Biochemist: What is the target, and where does the nanobody sit on it?

Structural biologist: It is a DUF5615 domain-containing protein from Bacteroidota, possibly just one domain of it. The modelled site spans helices, a short strand and adjoining loops. Every structure and outcome here is a computer prediction, with no bench measurement behind it.

Biochemist: The target sequence is: MTFKILCDVHIAYKVVSFFEAKGYHAVHVNTILERWYTKDSDISRYADDNEFIVLTKDADFKNSHFVNGHPARLRKISLGNISTKKLIAILEQHFGLLIEHFQAEKCFIELGVGYMEVVKR

The starting nanobody is: EVQLVESGGGLVQPGRSLTLSCAASGFISDINTATWYRQAPGKQRELVAWIGRKFTDYADSVKGRFTISRDNAKNSIYLQMNSLRPEDTALYYCAALITYSDDDGDGDLYWGQGTQVTVSS

Predicted structure:
């Protein structure tokens, strides 16, 4: 079983390295889309066309998912203003649960302080 | 000051092959993801291929004809282009996401200046 992760502009580059080290296909949007043309709608279109899971910190993607259905596979980090080091530690700690939910399902998942919420459309 | 320098472009007849090289110089910690783009006259820049640590992907228009590879010891990225067509004529750019292992800095994306590939009968 394979799935692909597209990290949006606000996700640290080291998060790509984290997922790749775990054996998952991950890429940062800045490396595959024109940085001058990286609108949320462009990212969502690319992700849906190529069956990427979008990983974001941006509430605008959440709004788009629920209003327009795009991006279809959305995972949102809602941990506040934390360092990249702390984010990596949290992803490591919860990795088993993340993998269970990263089965490329068309749904929204939010990782917040003390919770993980799964919402299917 | 990291620099990426492309080489290997030229004028070739349809059906022939070229190998493009992208050499990174300067302080290189870790090349996370490398990407080849191309831009034909009057057209938008497009993604050609990208390579992570364990994964590659290609634009549909080049699948089966182009192969991206990397040599981490030489900090170099390659694009083998076989069965070249006139529509492959473009300026080819490499880009590399370089990340750092320490707590300082997340990483940076670097771009080359491009190498011209012209496929003409």
């Amino acid at each position: 079983m394979t799935f692909k992760i597209l990290c949006d502009v606000h996700i640290a580059y080291k998060v790509v390295s984290f997922f790749e080290a775990k054996g998952y296909h991950a890429v940062h949007v800045n490396t595959i889309l024109e940085r001058w043309y990286t609108k949320d709608s462009d990212i969502s279109r690319y992700a849906d066309d190529n069956e990427f899971i979008v990983l974001t910190k941006d509430a605008d993607f959440k709004n788009s998912h629920f209003v327009n259905g795009h991006p279809a596979r959305l995972r949102k980090i809602s941990l506040g203003n934390i360092s990249t080091k702390k984010l990596i530690a949290i992803l490591e700690q919860h990795f088993g649960l993340l993998i269970e939910h990263f089965q490329a399902e068309k749904c929204f998942i939010e990782l917040g302080v003390g919770y993980m919420e799964v919402v299917k459309r | 000051e990291v620099q990426l320098v492309e080489s290997g472009g030229g004028l070739v007849q349809p059906g022939r092959s070229l190998t493009l090289s992208c050499a990174a110089s300067g302080f290189i910690s870790d090349i996370n993801t490398a990407t080849w783009y191309r831009q034909a006259p009057g057209k938008q820049r497009e993604l050609v291929a990208w390579i992570g640590r364990k994964f590659t992907d290609y634009a549909d228009s080049v699948k089966g004809r182009f192969t991206i590879s990397r040599d981490n010891a030489k900090n170099s990225i390659y694009l083998q282009m076989n069965s070249l067509r006139p529509e492959d004529t473009a300026l080819y750019y490499c880009a590399a996401l370089i990340t750092y292992s320490d707590d300082d800095g997340d990483g940076d994306l670097y771009w080359g200046q491009g190498t011209q590939v012209t496929v003409s009968s």

Both are numbered sequentially, without an antibody scheme. What do L97V and L109F do together in CDR3?

Structural biologist: Computed binding goes up, and this variant becomes the current lead. The start has no reliable placement on the target, whereas Val97 now rests against target Tyr13 and Thr31, and Phe109 against target Asn30 and Thr31. A compact branched side chain and a flat ring may fit this surface better than two leucines, though this variant cannot separate their effects.

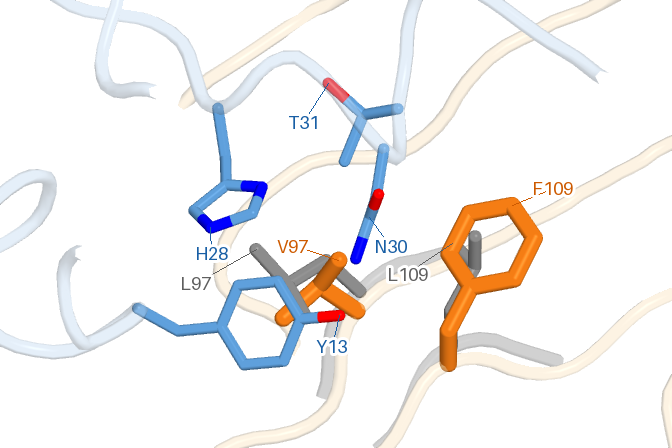
L97V and L109F near target Tyr13, His28, Asn30 and Thr31, with old side chains gray, new ones orange and target residues blue. Throughout, dashed lines are the polar contacts of just the one model drawn; the text goes by what most predictions agree on, which may be fewer bonds.

Biochemist: What about V97L, keeping Phe109?

Structural biologist: That is expected to reduce affinity sharply. Valine's packing against target Tyr13 and Thr31 gives way to an uncertain pose, so Phe109 alone is not enough. Leucine probably reaches too far for the space, and Val97 stays.

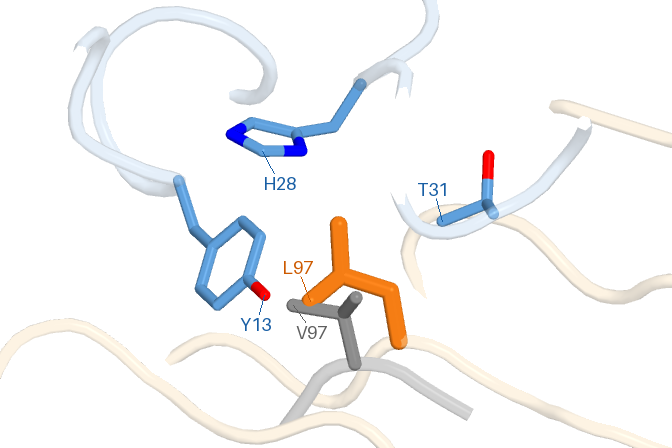
V97L beside target Tyr13, His28 and Thr31.

Biochemist: And K54G, in CDR2?

Structural biologist: Computed binding goes down, so Lys54 is kept. The lysine only grazes target Glu20 and Gly23, and glycine holds no consistent contact. The cost may come from losing a positive charge near the glutamate, or from a looser loop.

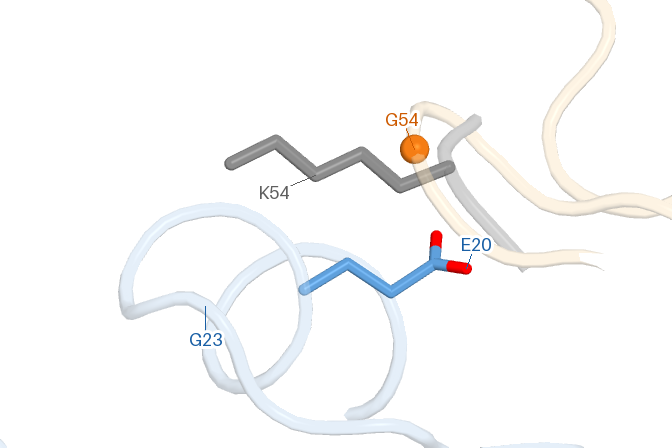
K54G with target Glu20 and Gly23.

Biochemist: Suppose F55Y in CDR2 is paired with G107Y in CDR3.

Structural biologist: Computed binding drops steeply, and neither is retained. In the current lead, Phe55 lies against target Gly23, Tyr24 and His25, while Gly107 brushes target Tyr13. The variant has no dependable pose. The added hydroxyl at 55 might be hard to bury, or a ring at 107 might lack room.

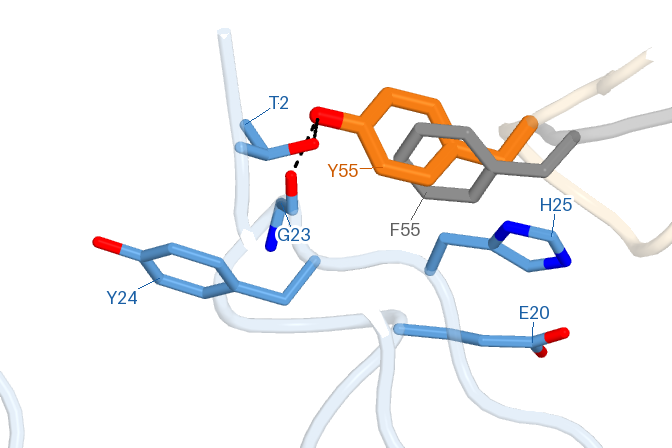
F55Y near target Glu20, Gly23, Tyr24 and His25.

Biochemist: How does N32F fare in CDR1?

Structural biologist: It is expected to reduce affinity greatly, so Asn32 remains. Asparagine hydrogen-bonds to target Ser17, on a helix, and with phenylalanine the nanobody no longer docks convincingly. The ring cannot supply that bond and is probably too bulky there.

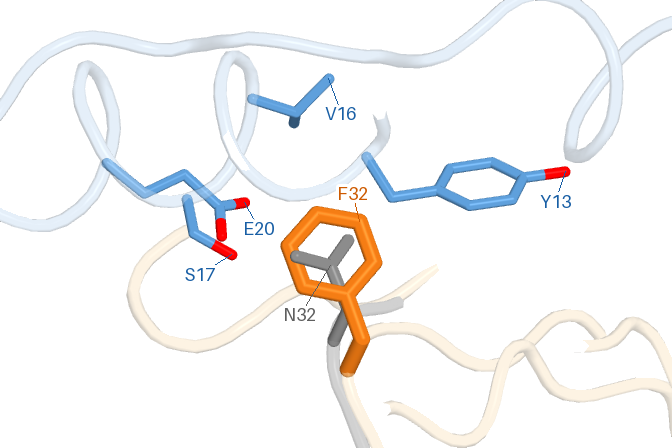
N32F facing target Tyr13, Val16, Ser17 and Glu20.

Biochemist: What about N32Y together with F109V?

Structural biologist: Computed binding falls far below that of the current lead, which stands. The pair replaces both the amide bonded to target Ser17 and the ring lying on target Asn30 and Thr31, and no clear pose emerges. Tyrosine may be too long for the first job, or valine too small for the second.

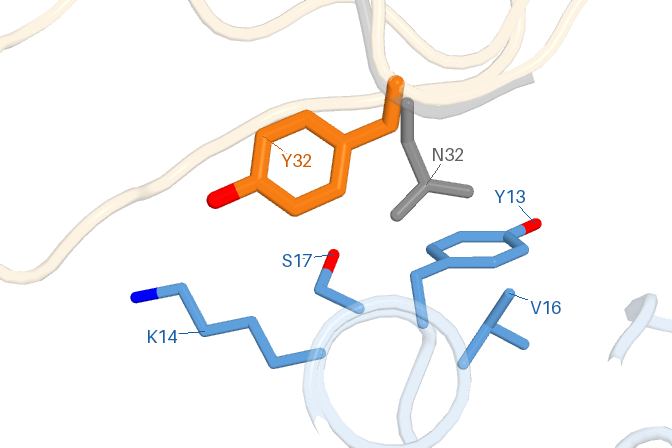
N32Y laid onto the earlier design's pose, near target Tyr13, Lys14, Val16 and Ser17.

Biochemist: What happens with G52K in CDR2?

Structural biologist: A large reduction in affinity is expected, and Gly52 stays. Glycine just reaches target Glu20, so a lysine might seem well placed for a salt bridge, yet the complex becomes uncertain. My inference is that a long side chain has nowhere to go.

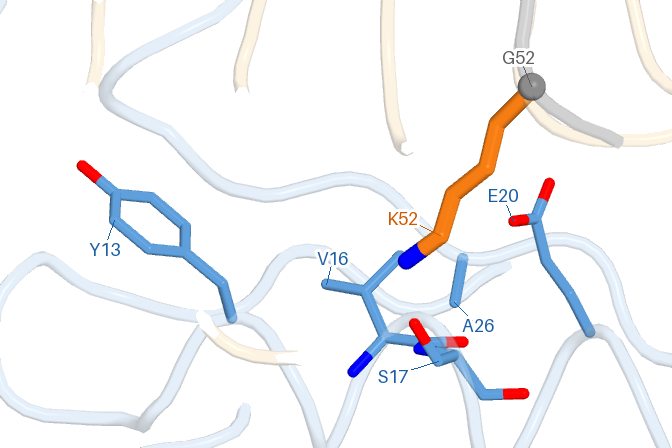
G52K overlaid on the earlier design's pose, near target Val16, Ser17, Glu20 and Ala26.

Biochemist: And D106F, in CDR3?

Structural biologist: Computed binding goes down heavily, so the aspartate is retained. Asp106 nestles against target Ala12 and Tyr13 and hydrogen-bonds to the backbone of Tyr13 and Lys14. A carboxylate suits the exposed backbone amides at the start of a helix. Phenylalanine cannot accept those bonds, which may explain why its variant finds no settled position.

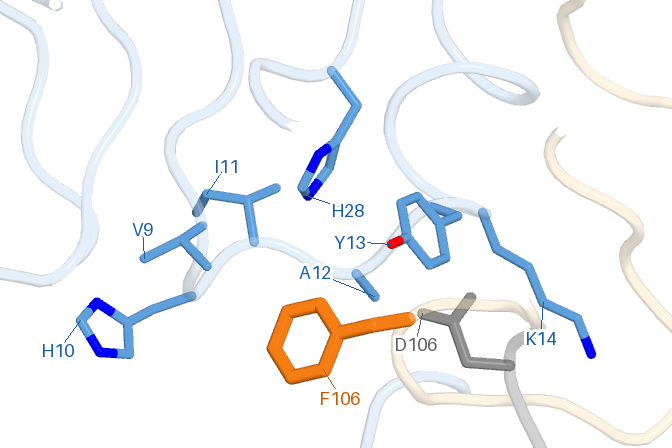
D106F placed on the earlier design's pose, near target His10, Ala12, Tyr13 and Lys14.

Biochemist: What if CDR1 carries both N32Y and T33S?

Structural biologist: The pair is expected to reduce affinity severely and is set aside. Asn32 bonds to target Ser17 and Thr33 leans on target Thr31 in the current lead, but the variant cannot be placed reliably. Given N32F, I suspect the ring at 32, although this pair alone cannot show that.

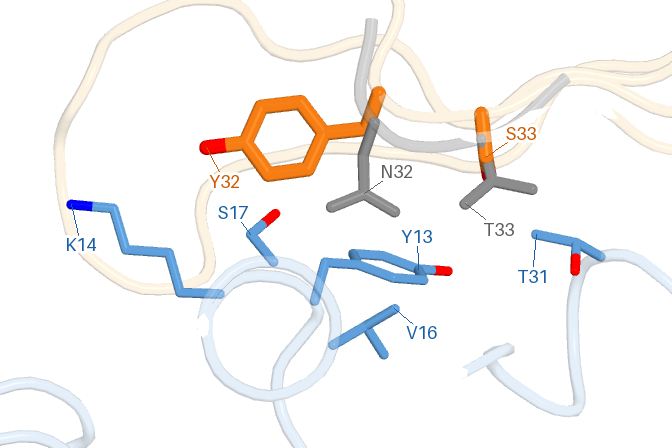
N32Y and T33S with target Tyr13, Val16, Ser17 and Thr31.

Biochemist: How about R53N with F55S in CDR2?

Structural biologist: Computed binding goes down a long way, and the current lead holds. Arg53 uses its backbone to bond to target Glu20, and Phe55 covers target Gly23 through His25. After the mutations, the docking is unclear. Asparagine could in principle keep a backbone bond, so losing the ring is a plausible cause, but an unproven one.

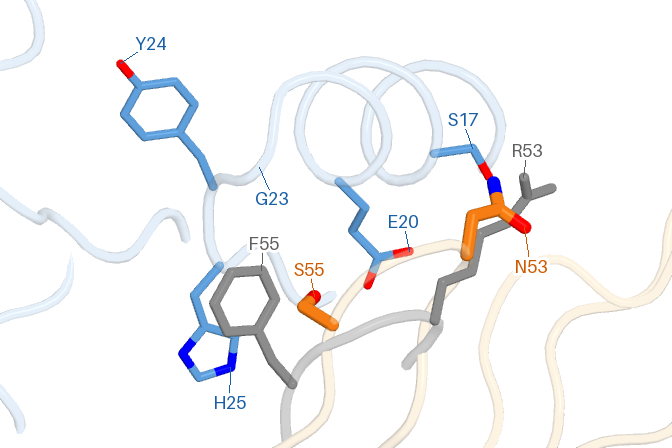
R53N and F55S near target Glu20, Gly23, Tyr24 and His25.

Biochemist: And V97S with G107E in CDR3?

Structural biologist: Those are expected to reduce affinity markedly, so neither is adopted. Val97 contacts target Tyr13 and Thr31, Gly107 skims the same tyrosine, and the variant lacks a trustworthy pose. Serine may offer too little nonpolar surface, or glutamate may crowd an already acidic loop.

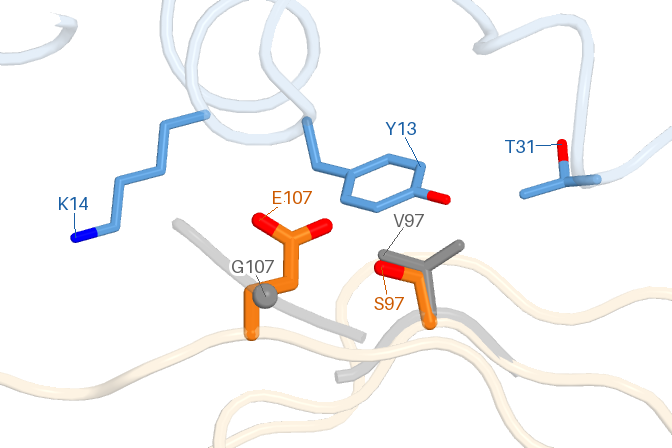
V97S and G107E laid over the earlier design's pose, beside target Tyr13, Lys14 and Thr31.

Biochemist: What does G105A do in that loop?

Structural biologist: Computed binding is essentially unchanged, and the current lead keeps Gly105. Both residues hydrogen-bond to target Lys14 through their own backbone, so the extra methyl group appears to matter little.

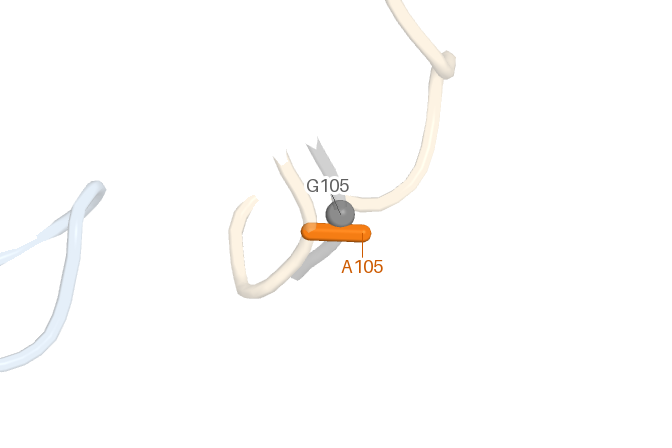
G105A, with no target residue close enough to be drawn.

Biochemist: What about T33S by itself?

Structural biologist: It is expected to enhance affinity, and it joins the current lead. Ser33 touches target Thr31 more lightly than threonine does, but contacts shift elsewhere. Binder Trp50 gains a hydrogen bond to target Thr31, the Lys54 backbone gains one to target Glu20, and Asp57 forms a salt bridge with target Lys4.

In exchange, the binder loses Tyr37's bond to the target Ile32 backbone, Arg45's salt bridge with target Glu34, and Val97's packing on target Thr31. The smaller residue may let CDR2 settle closer. This also points to Tyr32 as the trouble in the earlier pairing with Ser33.

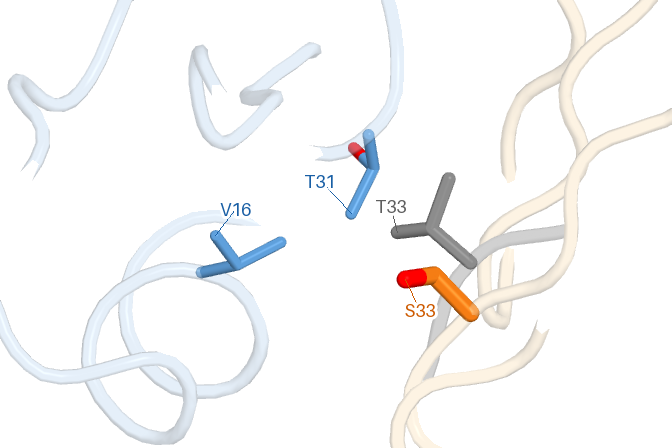
T33S beside target Val16 and Thr31.

Biochemist: On that background, what do D104S and F109V do?

Structural biologist: Computed binding plunges, and both are left out. Asp104 lightly touches target Thr84 and Lys85, while Phe109 sits on target Thr31. With both replaced, no convincing complex is predicted. Both variants containing Val109 fare badly, suggesting that the ring matters, but neither isolates it.

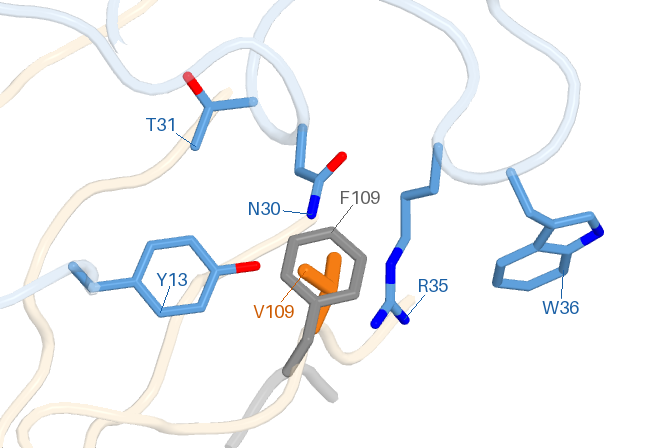
F109V near target Tyr13, Asn30, Thr31 and Trp36.

Biochemist: And D57L, in CDR2?

Structural biologist: Computed binding rises, so Leu57 is carried forward. Aspartate makes the salt bridge with target Lys4 and contacts target His25. Leucine instead packs against target Ile32, and binder Tyr37 regains its bond to that residue's backbone. Nonpolar packing may be worth more here than a salt bridge competing with water.

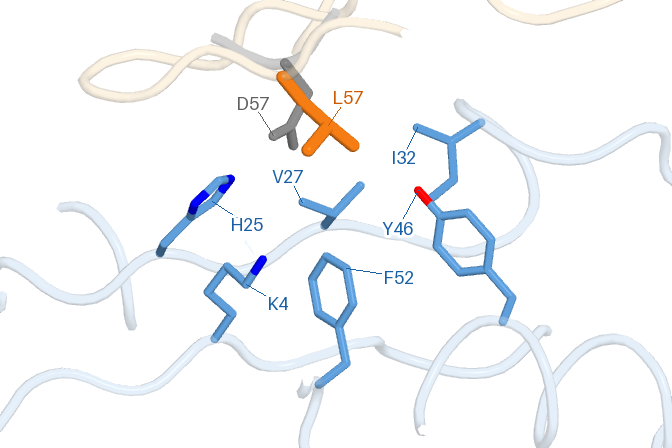
D57L among target Lys4, His25, Val27 and Ile32.

Biochemist: What comes of W50F with K54S?

Structural biologist: Together they are expected to reduce affinity strongly, leaving the current lead in place. Phe50 keeps tryptophan's contacts with target Val27, Thr31 and Ile32, but loses the His25 contact and the hydrogen bond to Thr31. Ser54 hardly reaches target Glu20, where lysine both packs and hydrogen-bonds.

Binder Tyr37 also loses its bond to target Ile32, and Phe55 trades target Glu20 and Gly23 for Lys4. New packing by Arg45 on target Trp36 and Arg53 on target Glu20 apparently fails to compensate. Either mutation, or both, could be responsible.

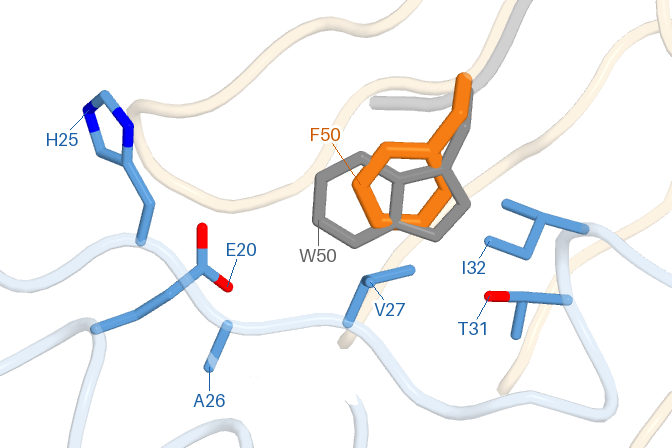
W50F against target His25, Val27, Thr31 and Ile32.

Biochemist: Which design ranks highest overall?

Structural biologist: The one carrying T33S, D57L, L97V and L109F. Its computed binding is far above the start's, and its interface is predicted with moderate confidence.

Its sequence is: EVQLVESGGGLVQPGRSLTLSCAASGFISDINSATWYRQAPGKQRELVAWIGRKFTLYADSVKGRFTISRDNAKNSIYLQMNSLRPEDTALYYCAAVITYSDDDGDGDFYWGQGTQVTVSS

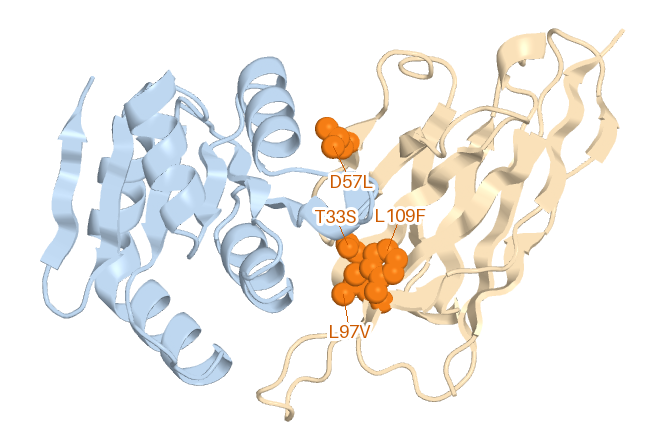
The whole final complex, with the target pale blue, the binder pale orange and side chains that differ from the start as orange spheres.

Biochemist: So what does this target want from a binder?

Structural biologist: The predictions favor aromatic and nonpolar side chains along the target stretch from Gly23 to Ile32: the binder's Trp50, Phe55, Leu57 and Phe109, supported by framework Leu47. Binder Thr35 and Tyr37 add hydrogen bonds to the target backbone there. The case for the three rings rests on contacts and paired mutations, so it is less direct.

Along the target helix from Tyr13 to Glu20, they favor compact Val97 against Tyr13, Asp106 at the helix's start, Asn32 at Ser17, and Lys54 beside Glu20, while the CDR3 backbone bonds to target Lys14. Small residues are preferred at binder positions 33 and 52, and 105 accepts glycine or alanine.

They disfavor aromatic rings at 32 or 106, lysine at 52, glycine at 54 and leucine at 97. On this surface, added bulk appears especially costly where a small residue already fits or supplies a hydrogen bond.